# Side-chain swaps in a nanobody against a RelE/ParE family toxin

The target is a type II toxin-antitoxin system RelE/ParE family toxin from Jiella.

Target sequence: MKRIVWETKALREFDEALSYLAARNEQAALALEKRISDAIALLARNSIGRPTRSAGVRQKLVLRTSYCVHYRIVGSDLVVLDVRHQRRKDPVEGS

Starting nanobody, numbered sequentially rather than by an antibody scheme: QVQLVESGGGLVQAGGSLRLSCAASGRTIDTYVMAWFRQAPGKEREFVAAVRPLGKAYYADSVKGRFTISRDNAKNTVFLQMNSLKPEDTAVYYCAAVDFGRYFYDPSNYDYWGQGTQVTVSS

A model of the two together, with the target as the first chain:
Amino acid sequence: MKRIVWETKALREFDEALSYLAARNEQAALALEKRISDAIALLARNSIGRPTRSAGVRQKLVLRTSYCVHYRIVGSDLVVLDVRHQRRKDPVEGS
Amino acid sequence: QVQLVESGGGLVQAGGSLRLSCAASGRTIDTYVMAWFRQAPGKEREFVAAVRPLGKAYYADSVKGRFTISRDNAKNTVFLQMNSLKPEDTAVYYCAAVDFGRYFYDPSNYDYWGQGTQVTVSS
């Protein structure tokens, strides 16, 4: 199982997004955090994300959340590059 | 490596308050979820509270409204303010750290643990 490492920007942006959502709907924020956390843990056991146009960058749509995780495998680390809301029908670019 | 040292435990009467501190060293805690767990004799270690890097806190139902976790990243320190203490809060309290983005309710996911501090609440 790989060690999960967050890039500073990704950590800050997702932590801020969770706090923003929690101010409006705490149960929704808790559910989102749990689903993203569970998905990243599964990726750390088995990288099932899809490749992207950026070399080495993989993506995983987290079911029931409309969020996409962008990550890279670096040795024994799973590096989280971005976690953001996927706009409806918009492609995930370069991530 | 992160070293965690708890302090502030002791004996207190029911209804009283205690403030636990967890001093971290070796590495800054700014990217960790920091948590408190507790273990009463004959019981499994159980989740008490956690706080994300930017300050969002989570609590076990049994302590919600009575306990407050906080962090001071500049001082590399985590606190647990325990109010309205009950005899069932009697336990050894452990500070722990896990990487952000991991399931923080499960003690088996935590890489770093303190030695624990005893809290005893008398009736």

All structures and outcomes here are computed predictions, not measurements.

1. Binder residue Y105 lies in CDR3, and its contacts are unknown because the starting design cannot be placed reliably on the target. Is the effect of Y105I on affinity enhancing, neutral or detrimental? Enhancing, by prediction, and this variant becomes the parent, the best design so far and the base for the next swap. I105 makes no consistent contact with the target, so direct contacts do not explain the gain.

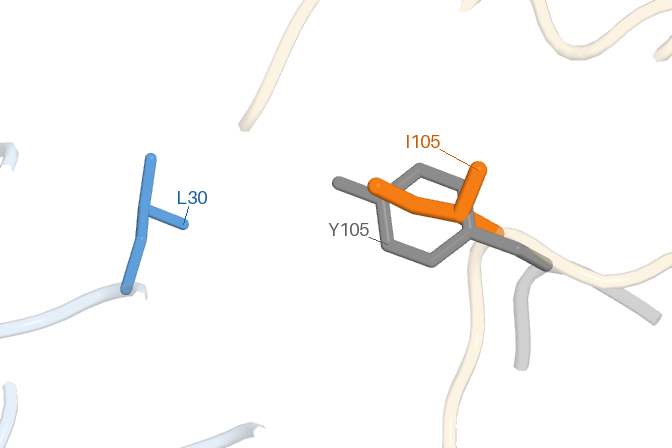
Y105I near target L30, with the old side chain in gray, the new one in orange and the target in blue. Here and below, any dashes link polar atoms that lie close in one sampled model; only those that persist from model to model count as bonds in the text.

2. In CDR1, the binder's T31 rests against target L11. True or false: with T31V, the binder no longer binds as well as the parent? False; it is predicted to bind about as well, and the parent keeps T31. Valine has nearly the same shape and meets the same leucine, which suggests that the threonine hydroxyl adds little here.

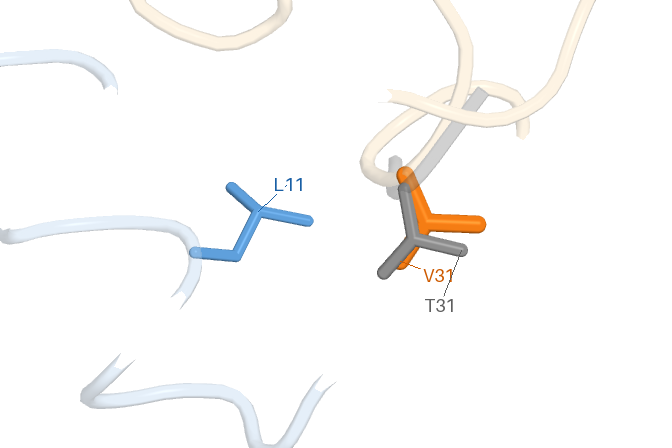
T31V beside target L11.

3. F100, in the binder's CDR3, lies against target W6, L11, F14 and D15, and its backbone hydrogen-bonds to W6. What is F100R likely to do to binding? Likely diminish it greatly, the prediction says, so F100 stays. The variant can no longer be placed on the target with confidence. Phenylalanine probably anchors the loop in a largely hydrophobic patch where a charged group would be costly to bury.

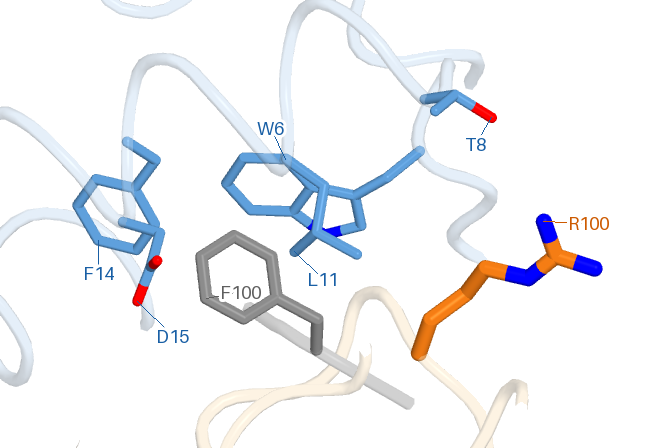
F100R with target W6, T8, L11, F14 and D15.

4. Further along CDR3, Y103 leans on target K34. Is the binder improved by Y103R? It appears not; predicted binding hardly changes, and the swap is dropped. R103 also lies against that lysine despite their like charges, perhaps because its long hydrocarbon stem stands in for the ring.

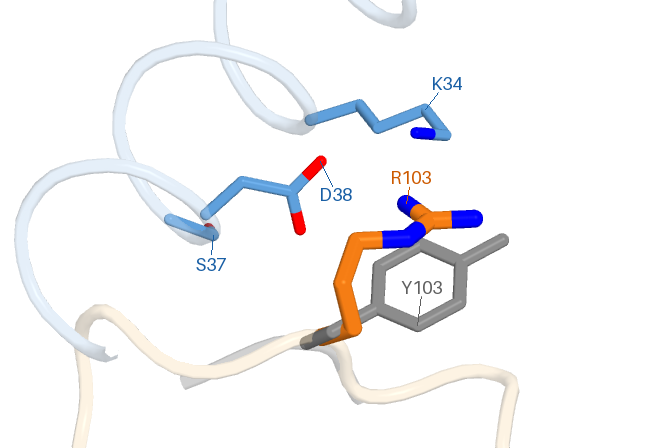
Y103R with target K34, S37 and D38.

5. The binder's K56, in CDR2, only grazes target S19 and A22. What would you expect if K56R were applied? Expect much stronger binding, probably, and this variant becomes the parent. R56 forms a salt bridge with target D15 and settles against L18 and S19. Elsewhere, binder R52 gives up its contacts with target D15, binder L54 meets target L11, and binder D99 gains a salt bridge to target R3. Arginine's longer reach and flat charged end may let it pair with the acid while covering the helix, though the wider rearrangement could also contribute.

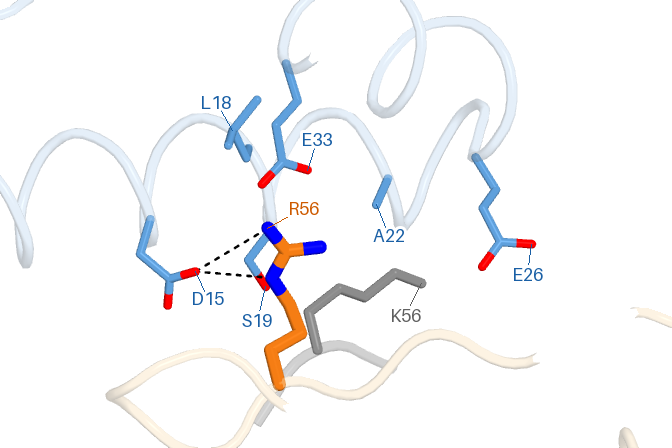
K56R with target D15, L18, S19, A22, E26 and E33.

6. Also in CDR2, Y58 touches target E26 and L30. Would you classify Y58T as enhancing, neutral or detrimental to affinity? The computed effect is enhancing, and T58 joins I105 and R56 in the parent. Threonine still meets target L30 but leaves E26, and binder F104 loses its own contact with L30. Lost contacts do not readily explain a gain, although a smaller side chain may fit more easily beside this helix.

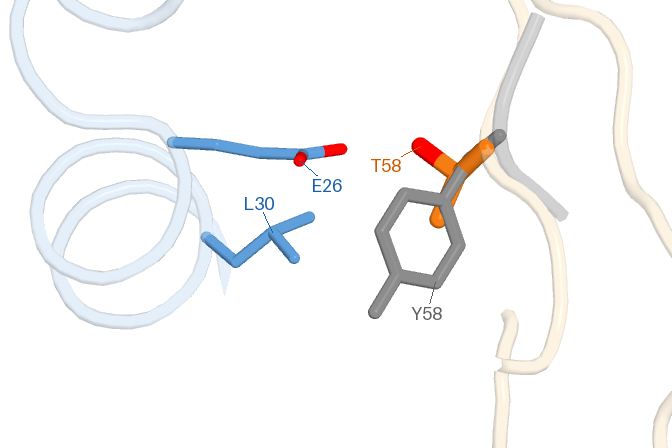
Y58T beside target E26 and L30.

7. R52, in the binder's CDR2, now forms a salt bridge with target E33. True or false: R52N leaves the binder weaker than the parent? True, it is predicted to bind less well, and R52 remains. N52 hydrogen-bonds to target D15 instead. Binder T58 parts from target L30, and binder D99 loses its hydrogen bond to the backbone of target I4. A short neutral amide seems a poor substitute for the charge pair.

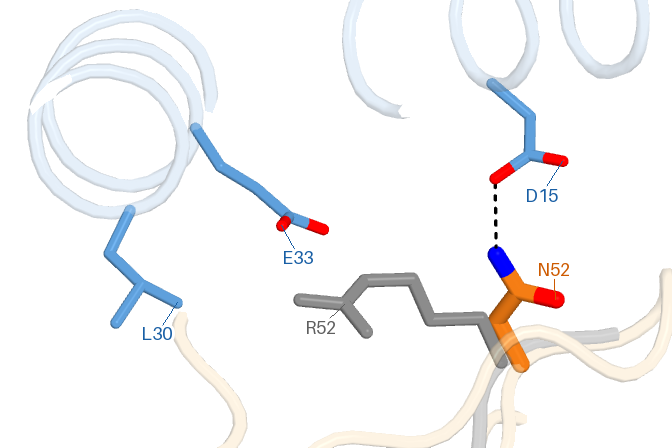
R52N with target D15, L30 and E33.

8. Back in CDR3, the parent's Y103 still rests on target K34. What is Y103W likely to do to binding? Likely enhance it, according to the prediction, and W103 is carried forward. Tryptophan keeps the contact with target K34 and extends to L30 and E33. Its broader ring probably covers more of the helix, including the leucine and the nonpolar stems of the charged residues.

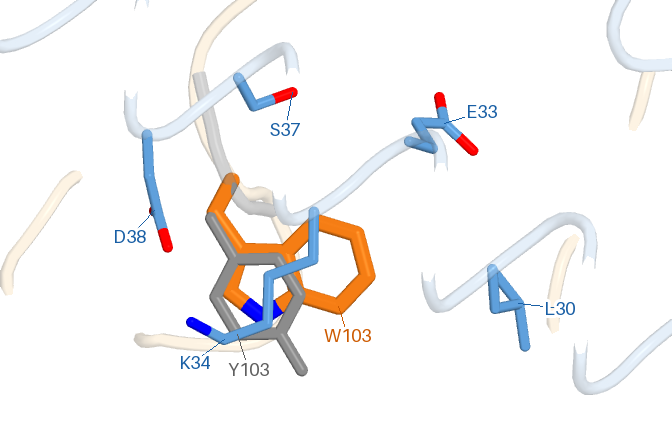
Y103W with target L30, E33, K34, S37 and D38.

9. The backbone of binder G101, in CDR3, hydrogen-bonds to target S37. Does G101A improve the binder? It appears not; modelled binding worsens sharply, and glycine stays. A101 touches target I4, binder W103 gains a hydrogen bond to target E33, and binder R27 no longer sits near the like charge of target R3. However, the hydrogen bonds from binder D99 and F100 to target I4 and W6, respectively, disappear. The loop may need glycine's small size or backbone freedom to seat itself.

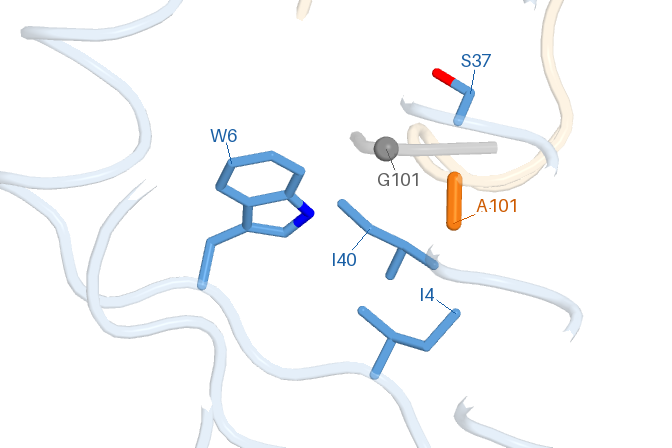
G101A with target I4, W6, S37 and I40.

10. P53, in the binder's CDR2, sits against target L11. What would you expect from P53Y? Expect weaker binding, most likely, so the parent is unchanged. Y53 reaches target L11 and R12, and its backbone hydrogen-bonds to D15. Binder L54 also gains a backbone hydrogen bond to target D15 and touches E16, but leaves L11. In CDR3, D99 and G101 lose their hydrogen bonds to target I4 and S37. Replacing compact, rigid proline may buy local contacts at the expense of the neighbouring loop's fit.

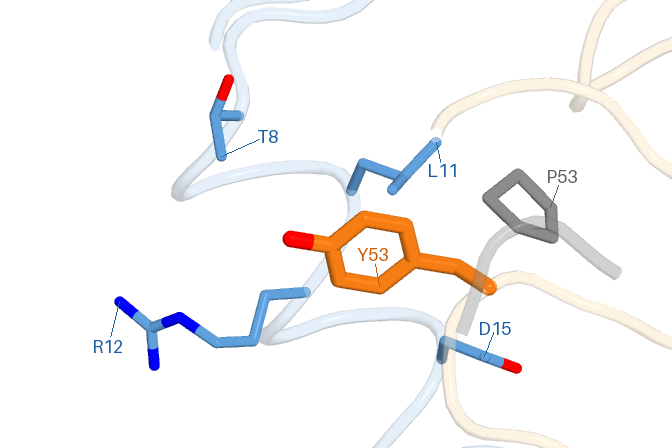
P53Y with target T8, L11, R12 and D15.

11. The binder's R102, in CDR3, lies along target M1 and I4. Is R102K enhancing, neutral or detrimental for affinity? Detrimental, as modelled, and the swap is not kept. K102 holds on to target I4 but not M1, and binder D99 loses its hydrogen bond to the I4 backbone. Since the charge is preserved, arginine's reach and broad tip are probably what matter.

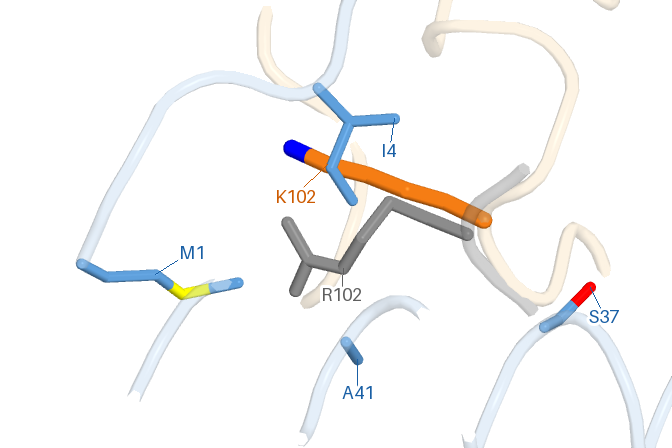
R102K with target M1, I4, S37 and A41.

12. In CDR2, the parent's R52 is paired with target E33. True or false: with R52T, binding falls below that of the parent? True, predicted binding is weaker, and arginine is retained. T52 touches and hydrogen-bonds to target D15, which binder F100 now also contacts, while binder D99 loses its bond to target I4. As with asparagine, a hydrogen bond to D15 apparently cannot make up for the salt bridge.

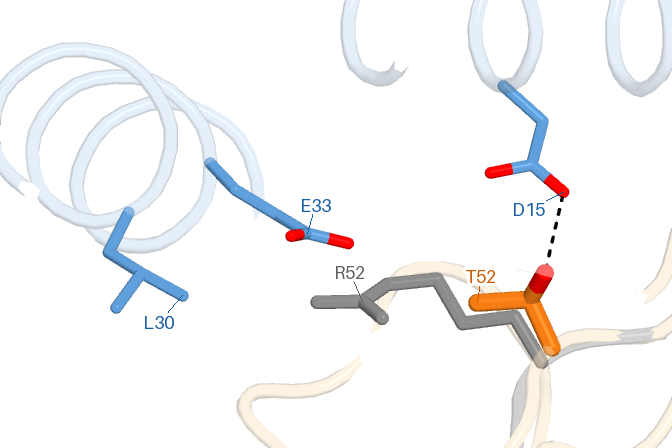
R52T with target D15, L30 and E33.

13. W103, in the binder's CDR3, spans target L30, E33 and K34. What is W103T likely to do to binding? Likely diminish it, by a large computed margin, so W103 stays. T103 only brushes target K34, S37 and D38. Binder F100 picks up target D15, but binder L54 and T58 lose target L11 and L30, respectively. Threonine is probably too small to cover the helix, and the disturbance seems to spread to CDR2.

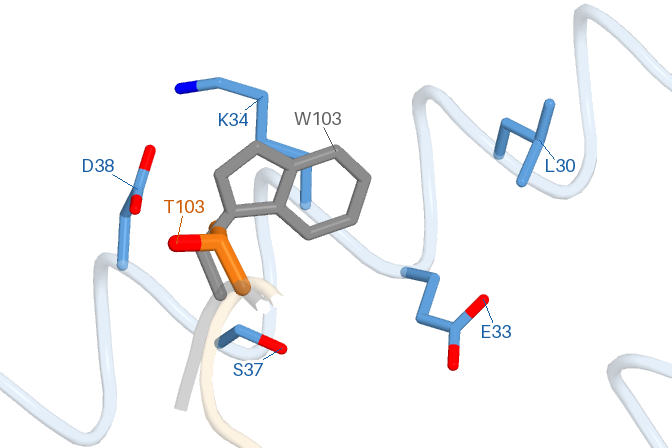
W103T with target L30, E33, K34, S37 and D38.

14. The same binder tryptophan, lying across target L30, E33 and K34, is replaced in W103K. Is the effect on affinity enhancing, neutral or detrimental? Strongly detrimental in the prediction, and the parent stands. K103 forms a salt bridge with target D38 but sits near the positive K34. Binder L54 and F100 gain contacts with target D15, while binder T58 and R102 lose target L30 and M1, and binder D99 loses its bond to target I4. Arginine roughly matches tyrosine here in an earlier parent, so losing the broad ring is a likelier cause than charge alone.

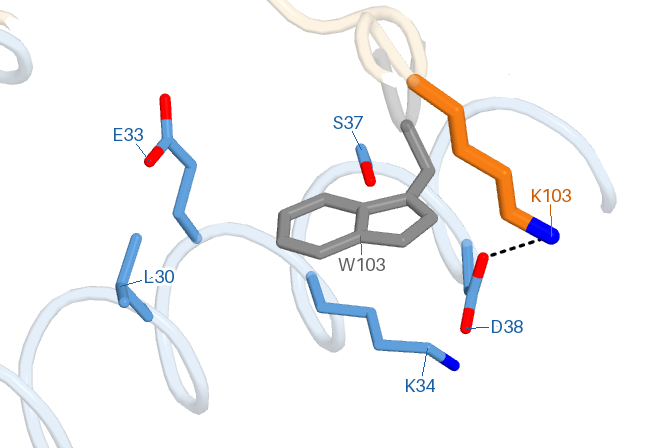
W103K with target L30, E33, K34, S37 and D38.

15. Y32, in the binder's CDR1, makes only glancing contact with target R3. True or false: Y32L makes the binder bind less well than the parent? False; modelled binding is about the same, and the parent keeps Y32. L32 has no lasting target contact, as suits a position at the edge of the interface. Binder D99 again loses its hydrogen bond to target I4, which suggests that this loss alone does not account for the earlier declines.

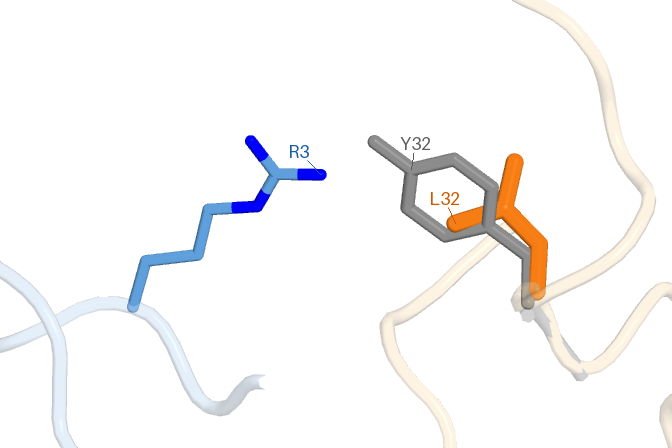
Y32L near target R3.

16. R52Y puts an aromatic ring in place of the CDR2 arginine that pairs with target E33. Is the binder improved by this swap? It appears not; predicted binding worsens, and R52 stays. Y52 touches and hydrogen-bonds to target E33. Binder L54 trades target L11 for a backbone hydrogen bond to D15, and binder T58 trades target L30 for a hydrogen bond to E26. Binder F100 gains contact with target D15, but binder R56 loses its salt bridge there. Asparagine, threonine and tyrosine all lack a positive charge, which points to its value at this position.

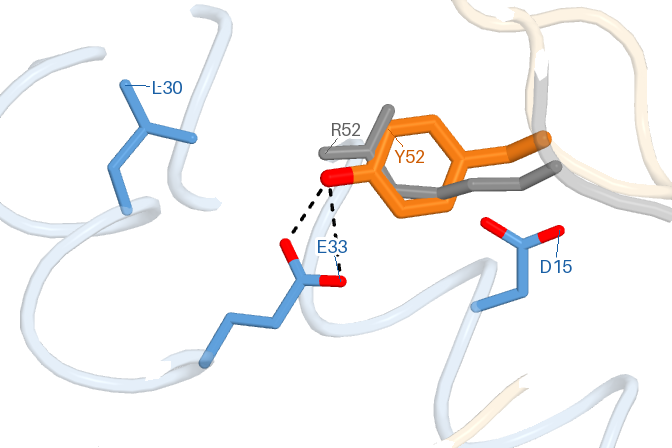
R52Y with target D15, L30 and E33.

17. In CDR3, the side chain of binder R102 contacts target M1 and I4. What would you expect if R102G were applied? Expect far weaker binding, in all likelihood, and the swap is discarded. G102 merely skims target S37, binder T58 leaves target L30, and binder D99 loses its bond to target I4. Lysine preserves some of arginine's contact and costs less, so side-chain coverage probably matters, though glycine may also loosen the loop.

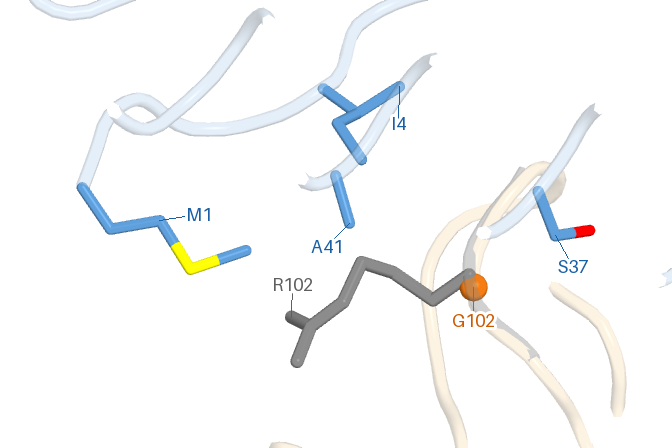
R102G with target M1, I4, S37 and A41.

18. The binder's D99, in CDR3, forms a salt bridge with target R3, rests against I4 and hydrogen-bonds to the I4 backbone. What is D99S likely to do to binding? Likely little or nothing, by prediction, and the parent keeps D99. S99 retains only a faint contact with target I4, so the contacts do not explain the tolerance. Perhaps aspartate's polar bonds only just repay the cost of shedding water.

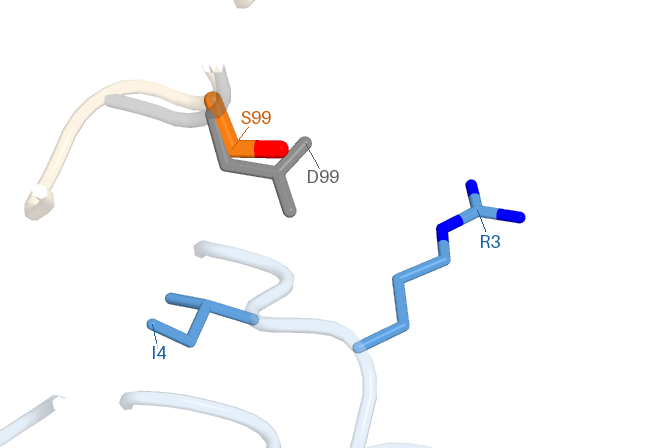
D99S beside target R3 and I4.

The best design overall carries K56R, Y58T, Y103W and Y105I. It has a confidently modelled interface and is predicted to bind far better than the starting nanobody.

Final sequence: QVQLVESGGGLVQAGGSLRLSCAASGRTIDTYVMAWFRQAPGKEREFVAAVRPLGRATYADSVKGRFTISRDNAKNTVFLQMNSLKPEDTAVYYCAAVDFGRWFIDPSNYDYWGQGTQVTVSS

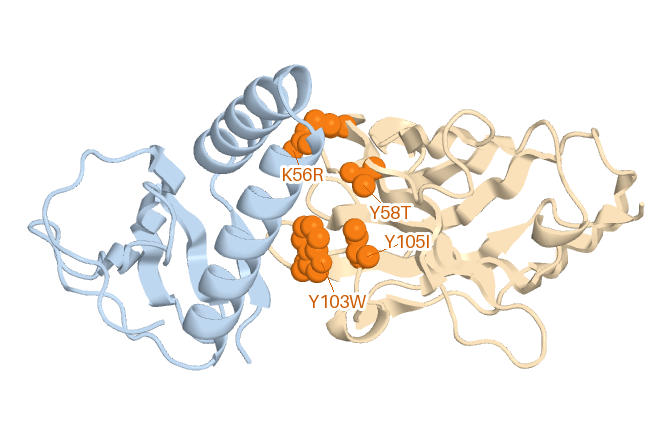
The final complex, with the target in pale blue, the binder in pale orange and the side chains that differ from the start as orange spheres.

Against this target, the predictions favor an interface carried by CDR3 and CDR2. In CDR3, they favor hydrophobic F100 against target W6, L11 and F14, followed by G101, where even an added methyl group is costly. R102 supplies a long side chain to cover target M1 and I4, and W103 lays a broad ring across target L30, E33 and K34. Isoleucine is preferred to tyrosine at binder position 105, without a direct contact to explain it.

In CDR2, the predictions favor arginines facing the target's acids, R52 with target E33 and R56 with target D15. Compact P53 and T58 do better than tyrosine beside target L11 and L30, and binder L54, never swapped, adds contact around target L11. Binder positions 31, 32 and 99 tolerate the swaps tried but gain nothing from them.

The binder changes to avoid, on these predictions, are a positive charge in place of F100, added bulk at 53 or 101, a neutral residue at 52, and smaller side chains at 102 or 103. Lysine is also a poorer choice than arginine at both 56 and 102, so reach and shape appear to matter as well as charge.